# A minibinder against a DUF7716 domain-containing protein

The target was a DUF7716 domain-containing protein from Rubinisphaera italica, possibly a single domain of it.

Target sequence: MRLSDVLDVAGEFQWSDALYLPINTAFTLNTPAIVYDPDDVVDDGQETPVFPSENGMVYVLGINTVQEILSNLNQQKPECTADDKLKALNHYVLNDAFICLN

Starting binder, 93 residues: QKELEEKEKKKRYRYFLMFKDKAKRFLKQNNPELYKKLKELIRSGSFSEKFDKFIEILSELSKKEIRKFLSLFENNRKYFSFFIDEIEKRLLQ

This is the structural model for those sequences.
Amino acid sequence: MRLSDVLDVAGEFQWSDALYLPINTAFTLNTPAIVYDPDDVVDDGQETPVFPSENGMVYVLGINTVQEILSNLNQQKPECTADDKLKALNHYVLNDAFICLN
Amino acid sequence: QKELEEKEKKKRYRYFLMFKDKAKRFLKQNNPELYKKLKELIRSGSFSEKFDKFIEILSELSKKEIRKFLSLFENNRKYFSFFIDEIEKRLLQ
């Protein structure tokens, strides 16, 4: 699925799932994305589960945090666009803090 | 008393990841030096090793700060009970 799809339906995933995105790429609405249960990982020192790792994907955030990001965004801008959601996600990943809209 | 001795540090990788996500946000706001340690620390190692290092970082916070951090999980306590209980046992007792 695409990152835009994940952001559009984020509330439909299990909050305990995780978001995986490609290594070393700028995130866009068309970025390929995987939402996957990290409990399916064998804990042998790997940070990324075998399935997402085989697709060149790395852990970015838990879905619960993605949901918090979008809830925070909606409180600031109730009719946010897909680009607004992407901007909020990118901001959080870079800063470990919620975006502040002016 | 701890009646959950069977619960190990290797319990659930997904809940540790989520704890870490929120810990980074919390430390960014409240203790930037520990925030840097957390980002640096979690690059490799088993879940058990990562959890122990995570606890070590939190041990540098005051008890008030630790309680403030744990309050972030109040509405989801049943999912994070293992981590909350371990933090309370090790750092608040």
């Amino acid at each position: 699925m695409r990152l835009s799809d994940v952001l559009d339906v984020a509330g439909e995933f299990q909050w305990s799932d995780a978001l995986y995105l490609p290594i070393n790429t700028a995130f866009t609405l068309n970025t390929p994305a995987i939402v996957y249960d990290p409990d399916d990982v064998v804990d042998d020192g790997q940070e990324t589960p075998v399935f997402p790792s085989e697709n060149g994907m790395v852990y970015v955030l838990g879905i619960n945090t993605v949901q918090e990001i979008l809830s925070n965004l909606n409180q600031q801008k109730p009719e946010c666009t897909a680009d607004d959601k992407l901007k909020a996600l990118n901001h959080y990943v870079l800063n470990d803090a919620f975006i502040c809209l002016n | 008393q701890k009646e959950l001795e069977e619960k190990e540090k290797k319990k659930r990788y997904r809940y540790f990841l989520m704890f870490k996500d929120k810990a980074k946000r919390f430390l960014k706001q409240n203790n930037p030096e520990l925030y840097k340690k957390l980002k640096e620390l979690i690059r490799s190692g088993s879940f058990s090793e990562k959890f122990d290092k995570f606890i070590e970082i939190l041990s540098e916070l005051s008890k008030k700060e630790i309680r403030k951090f744990l309050s972030l999980f109040e509405n989801n306590r049943k999912y994070f009970s293992f981590f909350i209980d371990e933090i309370e046992k090790r750092l608040l007792q």

The target site combined acidic residues (D37, D39, D44, E47, E68, D96) with aromatic ones (W15, Y59, Y92, F98), and the binder met it mainly through helix 2. All structures and binding effects were computed, not measured.

## L17V and F47I

The model expected binding to fall. Binder L17 had rested against target P38 and Y59, while binder F47 had no lasting contact. Valine may have been too short for that patch, but the variant could not be placed reliably.

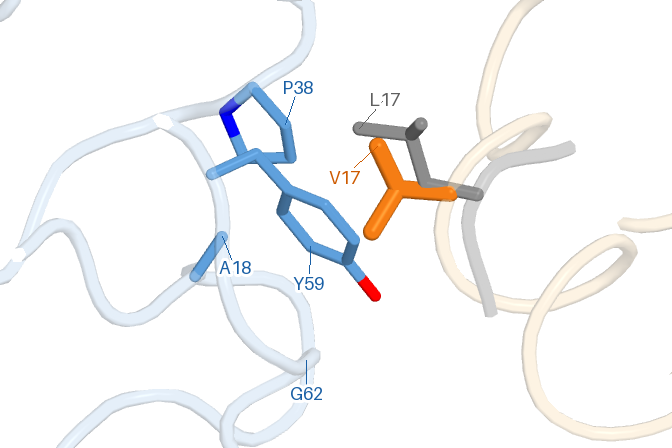
L17V near target P38 and Y59, with the old side chain gray, the new one orange and target residues blue. These views use one predicted model apiece and draw its polar contacts as dashes; a bond that most other predictions lack is treated as absent in the text.

## Y15F, Y35F, S44D and F47Y

The predicted call was sharply reduced binding, with no dependable pose. Y35F removed the hydroxyl available to hydrogen-bond with target D96, and S44D put an acid near target E47. Either could have hurt.

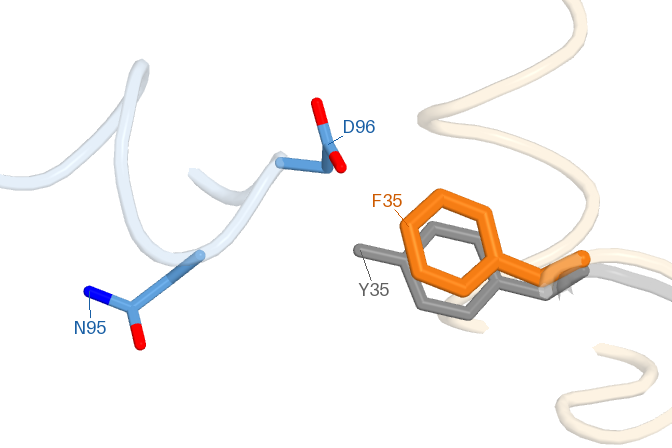
Y35F overlaid on the earlier pose, beside target N95 and D96.

## R14K and S48R

Against the working design, predicted binding was stronger, and both changes were kept. Binder K14 retained the salt bridges to target D37 and D39 but lost hydrogen bonds to S16 and D39. Binder R48, in helix 4, found no steady partner. These contacts did not explain the gain, though added positive charge may have suited the acidic site.

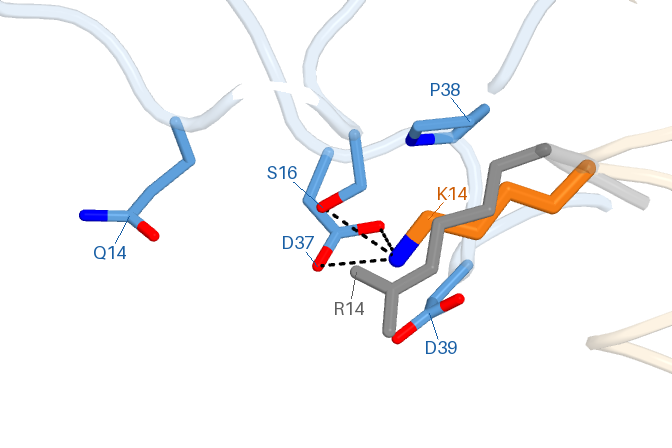
R14K among target S16, D37, P38 and D39.

## L17Y, M18T, K20H and K24F

This set was predicted to be very detrimental. Binder Y17 added hydrogen bonds to the backbone of target Q46 and E47, but binder H20 lost lysine's salt bridge to E47. The pose shifted, and binder K14 lost its bridge to target D37. The new bonds apparently could not offset the disruption.

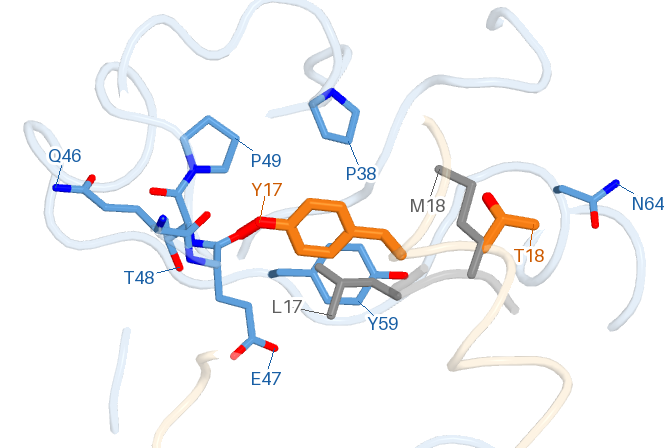
L17Y and M18T with target P38, E47, Y59 and N64.

## M18V, D21W, K50L and N76M

Put simply, the modelled binder stuck far less tightly, and its placement was uncertain. Binder D21 had hydrogen-bonded to target Y59, and binder K50 to the backbone of target G45. Bulky tryptophan may have crowded the interface, though no change was tested alone.

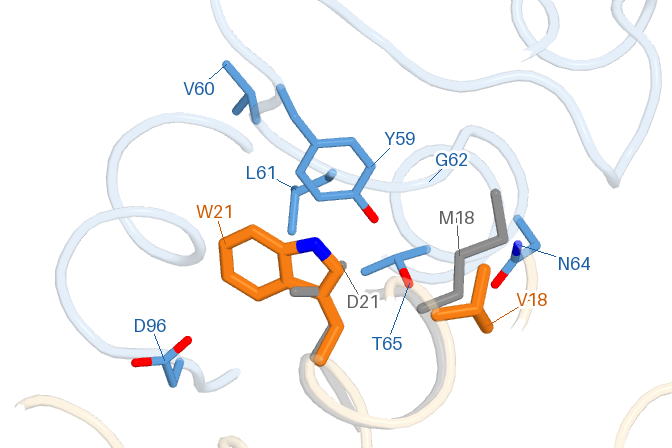
D21W and M18V overlaid on the earlier pose, near target Y59, G62 and N64.

## R12P, Y13R, K22Q and N76R

The model expected binding to rise, and this variant became the working design. Binder Y13 had lain against target V41 and G45; arginine instead contacted D39 and hydrogen-bonded to the backbone of D44 and Q46. A cation with several hydrogen-bond donors plausibly suited this acidic loop. Binder Q22 traded a salt bridge with target E68 for a hydrogen bond, while binder R76 stayed against target W15.

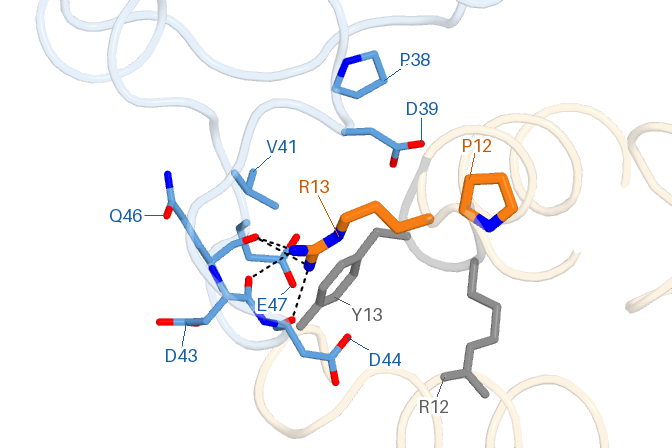
Y13R and R12P beside target D39, D44 and Q46.

## Y15F, F47V, F54I and K78E

The predicted call was enhanced binding, and all four were carried forward. Binder F15 still lay against target W15, suggesting that the hydroxyl was dispensable. Binder V47 gained packing and a backbone-to-backbone hydrogen bond with target G45, and binder K24 gained a salt bridge to target D96. Either may have helped; binder I54 and E78 made no lasting contact.

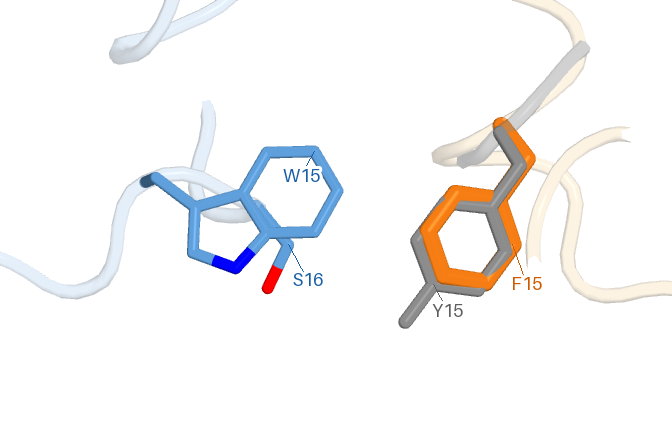
Y15F beside target W15 and S16.

## M18L and D21N

Against the working design, computed binding was far weaker, with no reliable pose. Binder M18 had nestled among target W15, S16 and N64, while binder D21 hydrogen-bonded to target Y59 and the G62 backbone. Both changes roughly preserved size, so branching or lost charge may have been responsible.

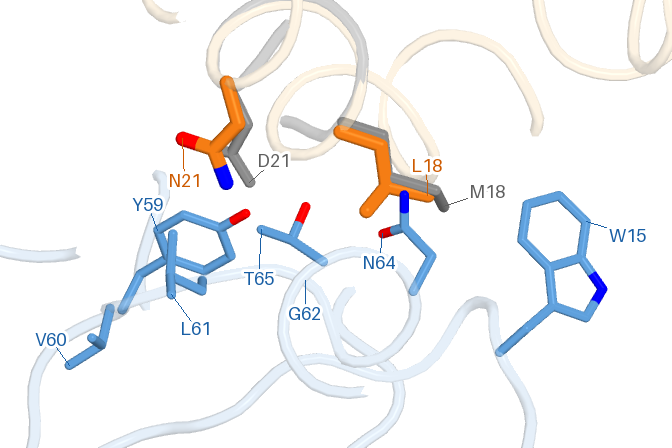
D21N and M18L overlaid on the earlier pose, near target W15, Y59 and N64.

## Q22Y and K28I

This pair was predicted to be neutral and was not kept. Binder Y22 hydrogen-bonded to target N64 and E68, where glutamine had only brushed E68. Binder I28 lost lysine's bond to the target N95 backbone. Gain and loss may have cancelled.

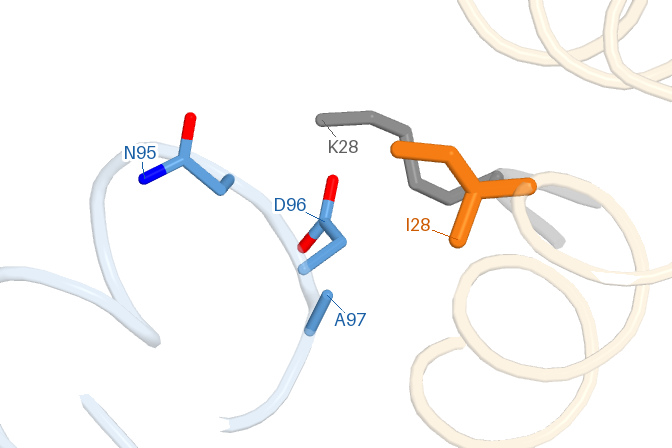
K28I near target N95, D96 and A97.

## K28A, Y35H and S46K

In the model, this variant stuck about as before, so the working design stood. Binder H35 preserved tyrosine's hydrogen bond and packing with target D96. Binder A28 exchanged its bond to target N95 for contact with D96, and binder K46 settled against target G45.

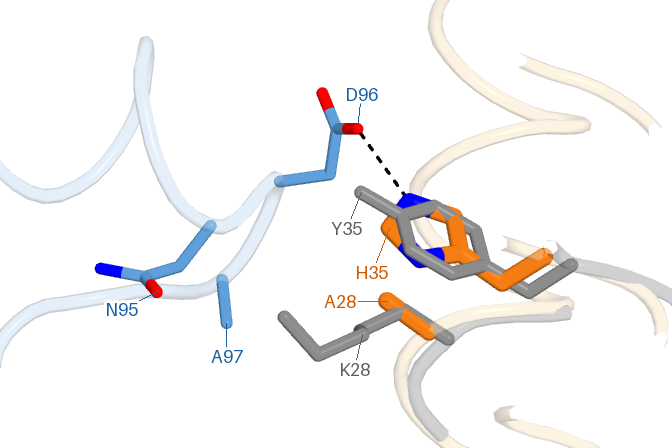
Y35H and K28A beside target N95 and D96.

## M18Q and R76K

The model expected binding to hold, and neither change was adopted. Both new residues still touched target W15, and binder Q18 hydrogen-bonded to its backbone. Glutamine, flexible and similar in reach, seemed an adequate stand-in for methionine.

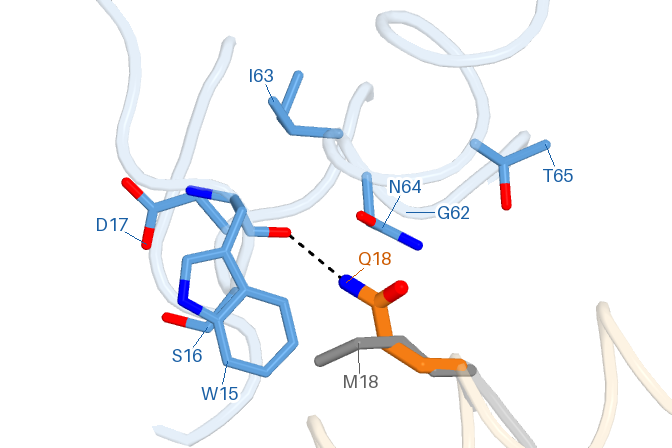
M18Q among target W15, S16 and N64.

## R13H, F15H, R25V and V47N

The predicted call was greatly reduced binding. Binder R13 had formed salt bridges with target D39 and D44, whereas histidine only grazed D39. Binder V25 lost arginine's bridge to target E68 and hydrogen bond to Y92. The pose moved, perhaps because both ends of the helix had lost anchors.

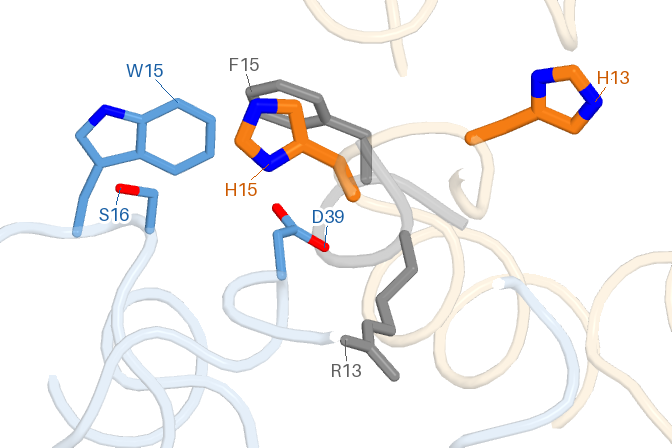
R13H and F15H near target W15 and D39, with the old binder overlaid on the new pose.

## R13K, F15M, D21P and R25L

Compared with the working design, predicted binding was much weaker, and no trustworthy pose emerged. Proline probably distorted helix 2 while removing the side chain that bonded to target Y59. Binder L25 also had no charge to pair with target E68.

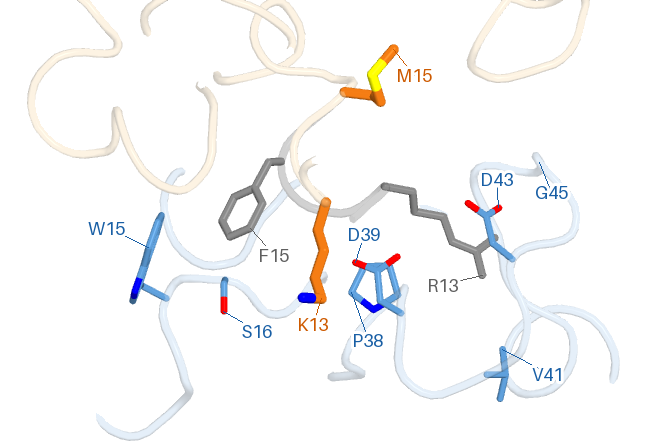
R13K and F15M overlaid on the earlier pose, near target W15, P38 and D39.

## L17Y and R25E

The pair was predicted to be highly detrimental, leaving the pose unresolved. Binder R25 had paired with target E68 and lain against Y92 and F98. Glutamate would probably repel E68, although the larger binder Y17, present in an earlier weak variant, could also have contributed.

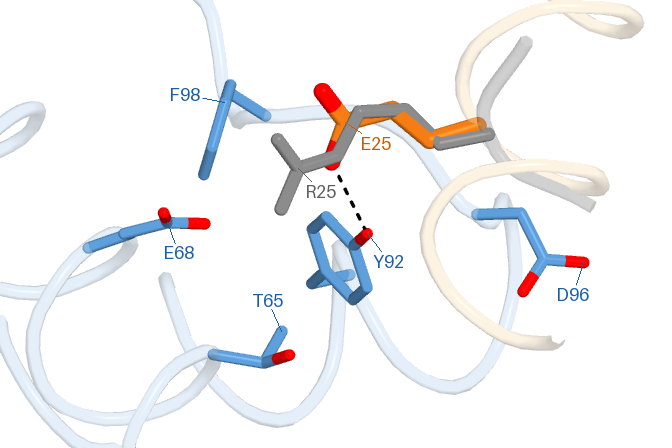
R25E among target E68, Y92, D96 and F98.

## L17F, D21G, Y35W and V47A

Put simply, this variant was expected to stick much less tightly. Binder G21 had no side chain to bond with target Y59, while binder F17 and W35 added bulk where their predecessors had met target Y59 and D96. Without a credible pose, the cause stayed open.

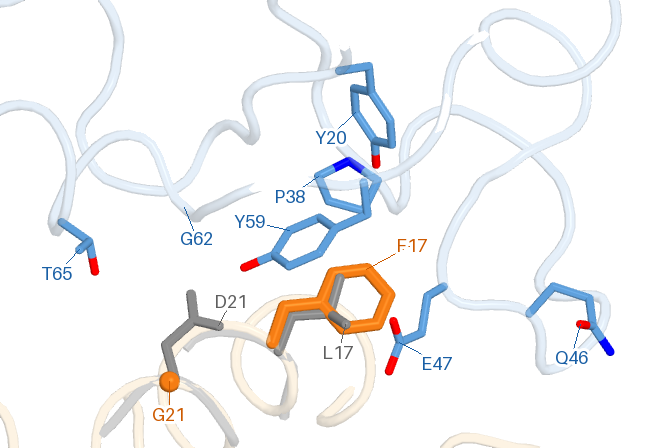
L17F and D21G overlaid on the earlier pose, near target P38, Y59 and G62.

## M18L, K20Q, R25K and K50A

The model expected binding to fall steeply. Binder K25 kept the salt bridge to target E68 but lost Y92, hinting that arginine supplied more than charge. K20Q and K50A also removed salt bridges to target E47. Binder L18 still touched target W15 and S16, but no longer N64.

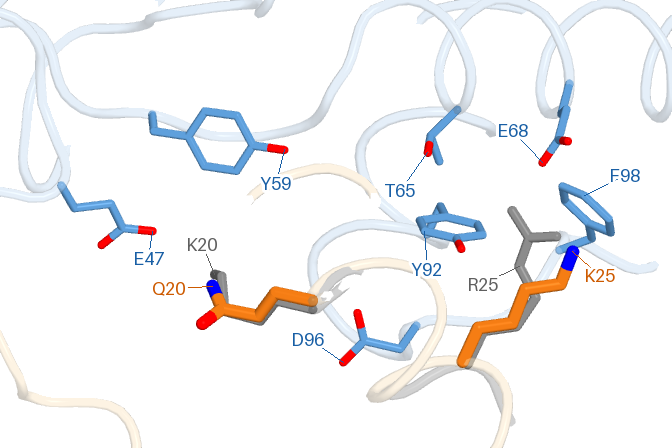
R25K and K20Q with target E47, E68, Y92 and F98.

## K9M, R13T, R25Y and R76F

The predicted call was a large drop in binding. Binder T13 kept only a backbone hydrogen bond to target D39. Binder Y25 lay against target Y92 and F98 without bridging to E68, and binder F76 scarcely reached target W15. Every change removed positive charge, probably a poor match for this site.

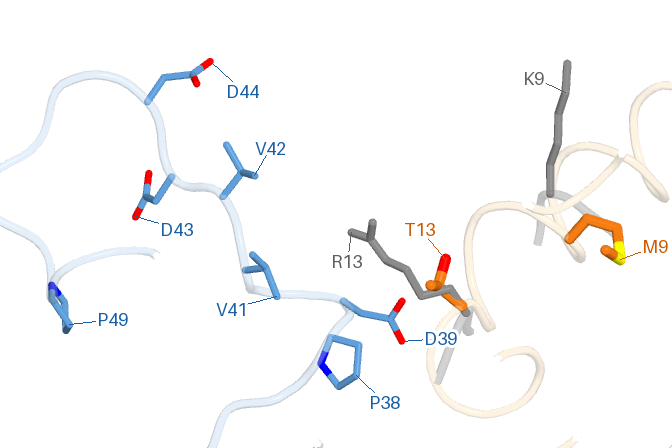
R13T and K9M with target P38, D39 and D44.

## K20A, S46K and E56K

Against the working design, modelled binding was stronger, and all three were kept. Binder A20 gave up a salt bridge to target E47, but binder K46 bonded to E47 through its own backbone, and binder K14 regained its bridge to target D39. Binder K56 had no steady contact, so any contribution may have come through overall charge.

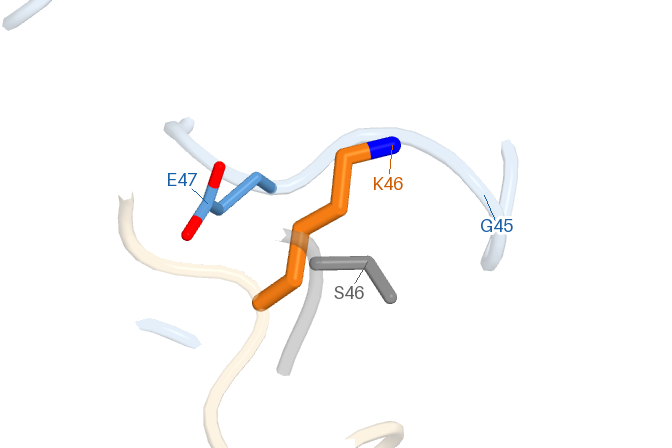
S46K beside target G45 and E47.

## The final design

That last variant was the best overall, predicted to bind far better than the start. It carried R12P, Y13R, R14K, Y15F, K20A, K22Q, S46K, F47V, S48R, F54I, E56K, N76R and K78E.

Final sequence: QKELEEKEKKKPRKFFLMFADQAKRFLKQNNPELYKKLKELIRSGKVREKFDKIIKILSELSKKEIRKFLSLFENRREYFSFFIDEIEKRLLQ

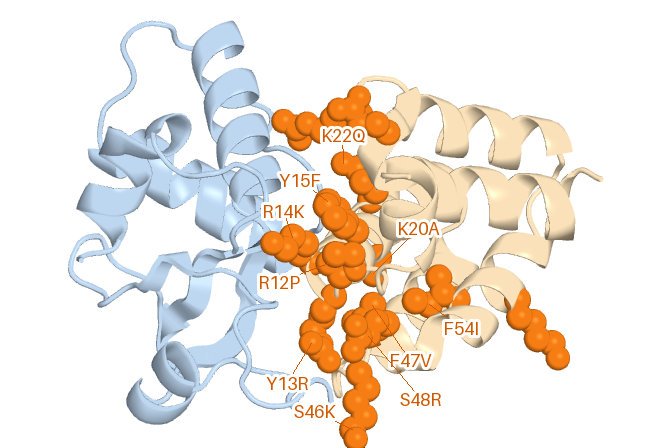
The final complex, with the target pale blue, the binder pale orange and side chains that differ from the start as orange spheres.

## What this target wants

The predictions favored cations facing the target's acidic loop from D37 to E47, supplied by binder R13, K14 and R48. They also favored binder R25, which paired with target E68 while engaging Y92 and F98. Binder K24 and a hydrogen-bonding ring at 35, tyrosine or histidine, served target D96.

Between these charged patches, the predictions favored binder L17 against target P38 and Y59, and methionine or glutamine at binder 18, joining F15, R76 and Y79 around target W15. Aspartate was preferred at binder 21, although its hydrogen bonds finally moved to target T65 and Y92. Binder positions 20, 22 and 28 were more forgiving.

Because changes came in groups, these preferences remained inferences. Still, every variant replacing binder L17, D21 or R25 was predicted to bind less well, as was every variant replacing R13 once it was installed. The predictions favored preserving those residues, avoiding threonine, valine or leucine at 18, and keeping positive charge on the binding face.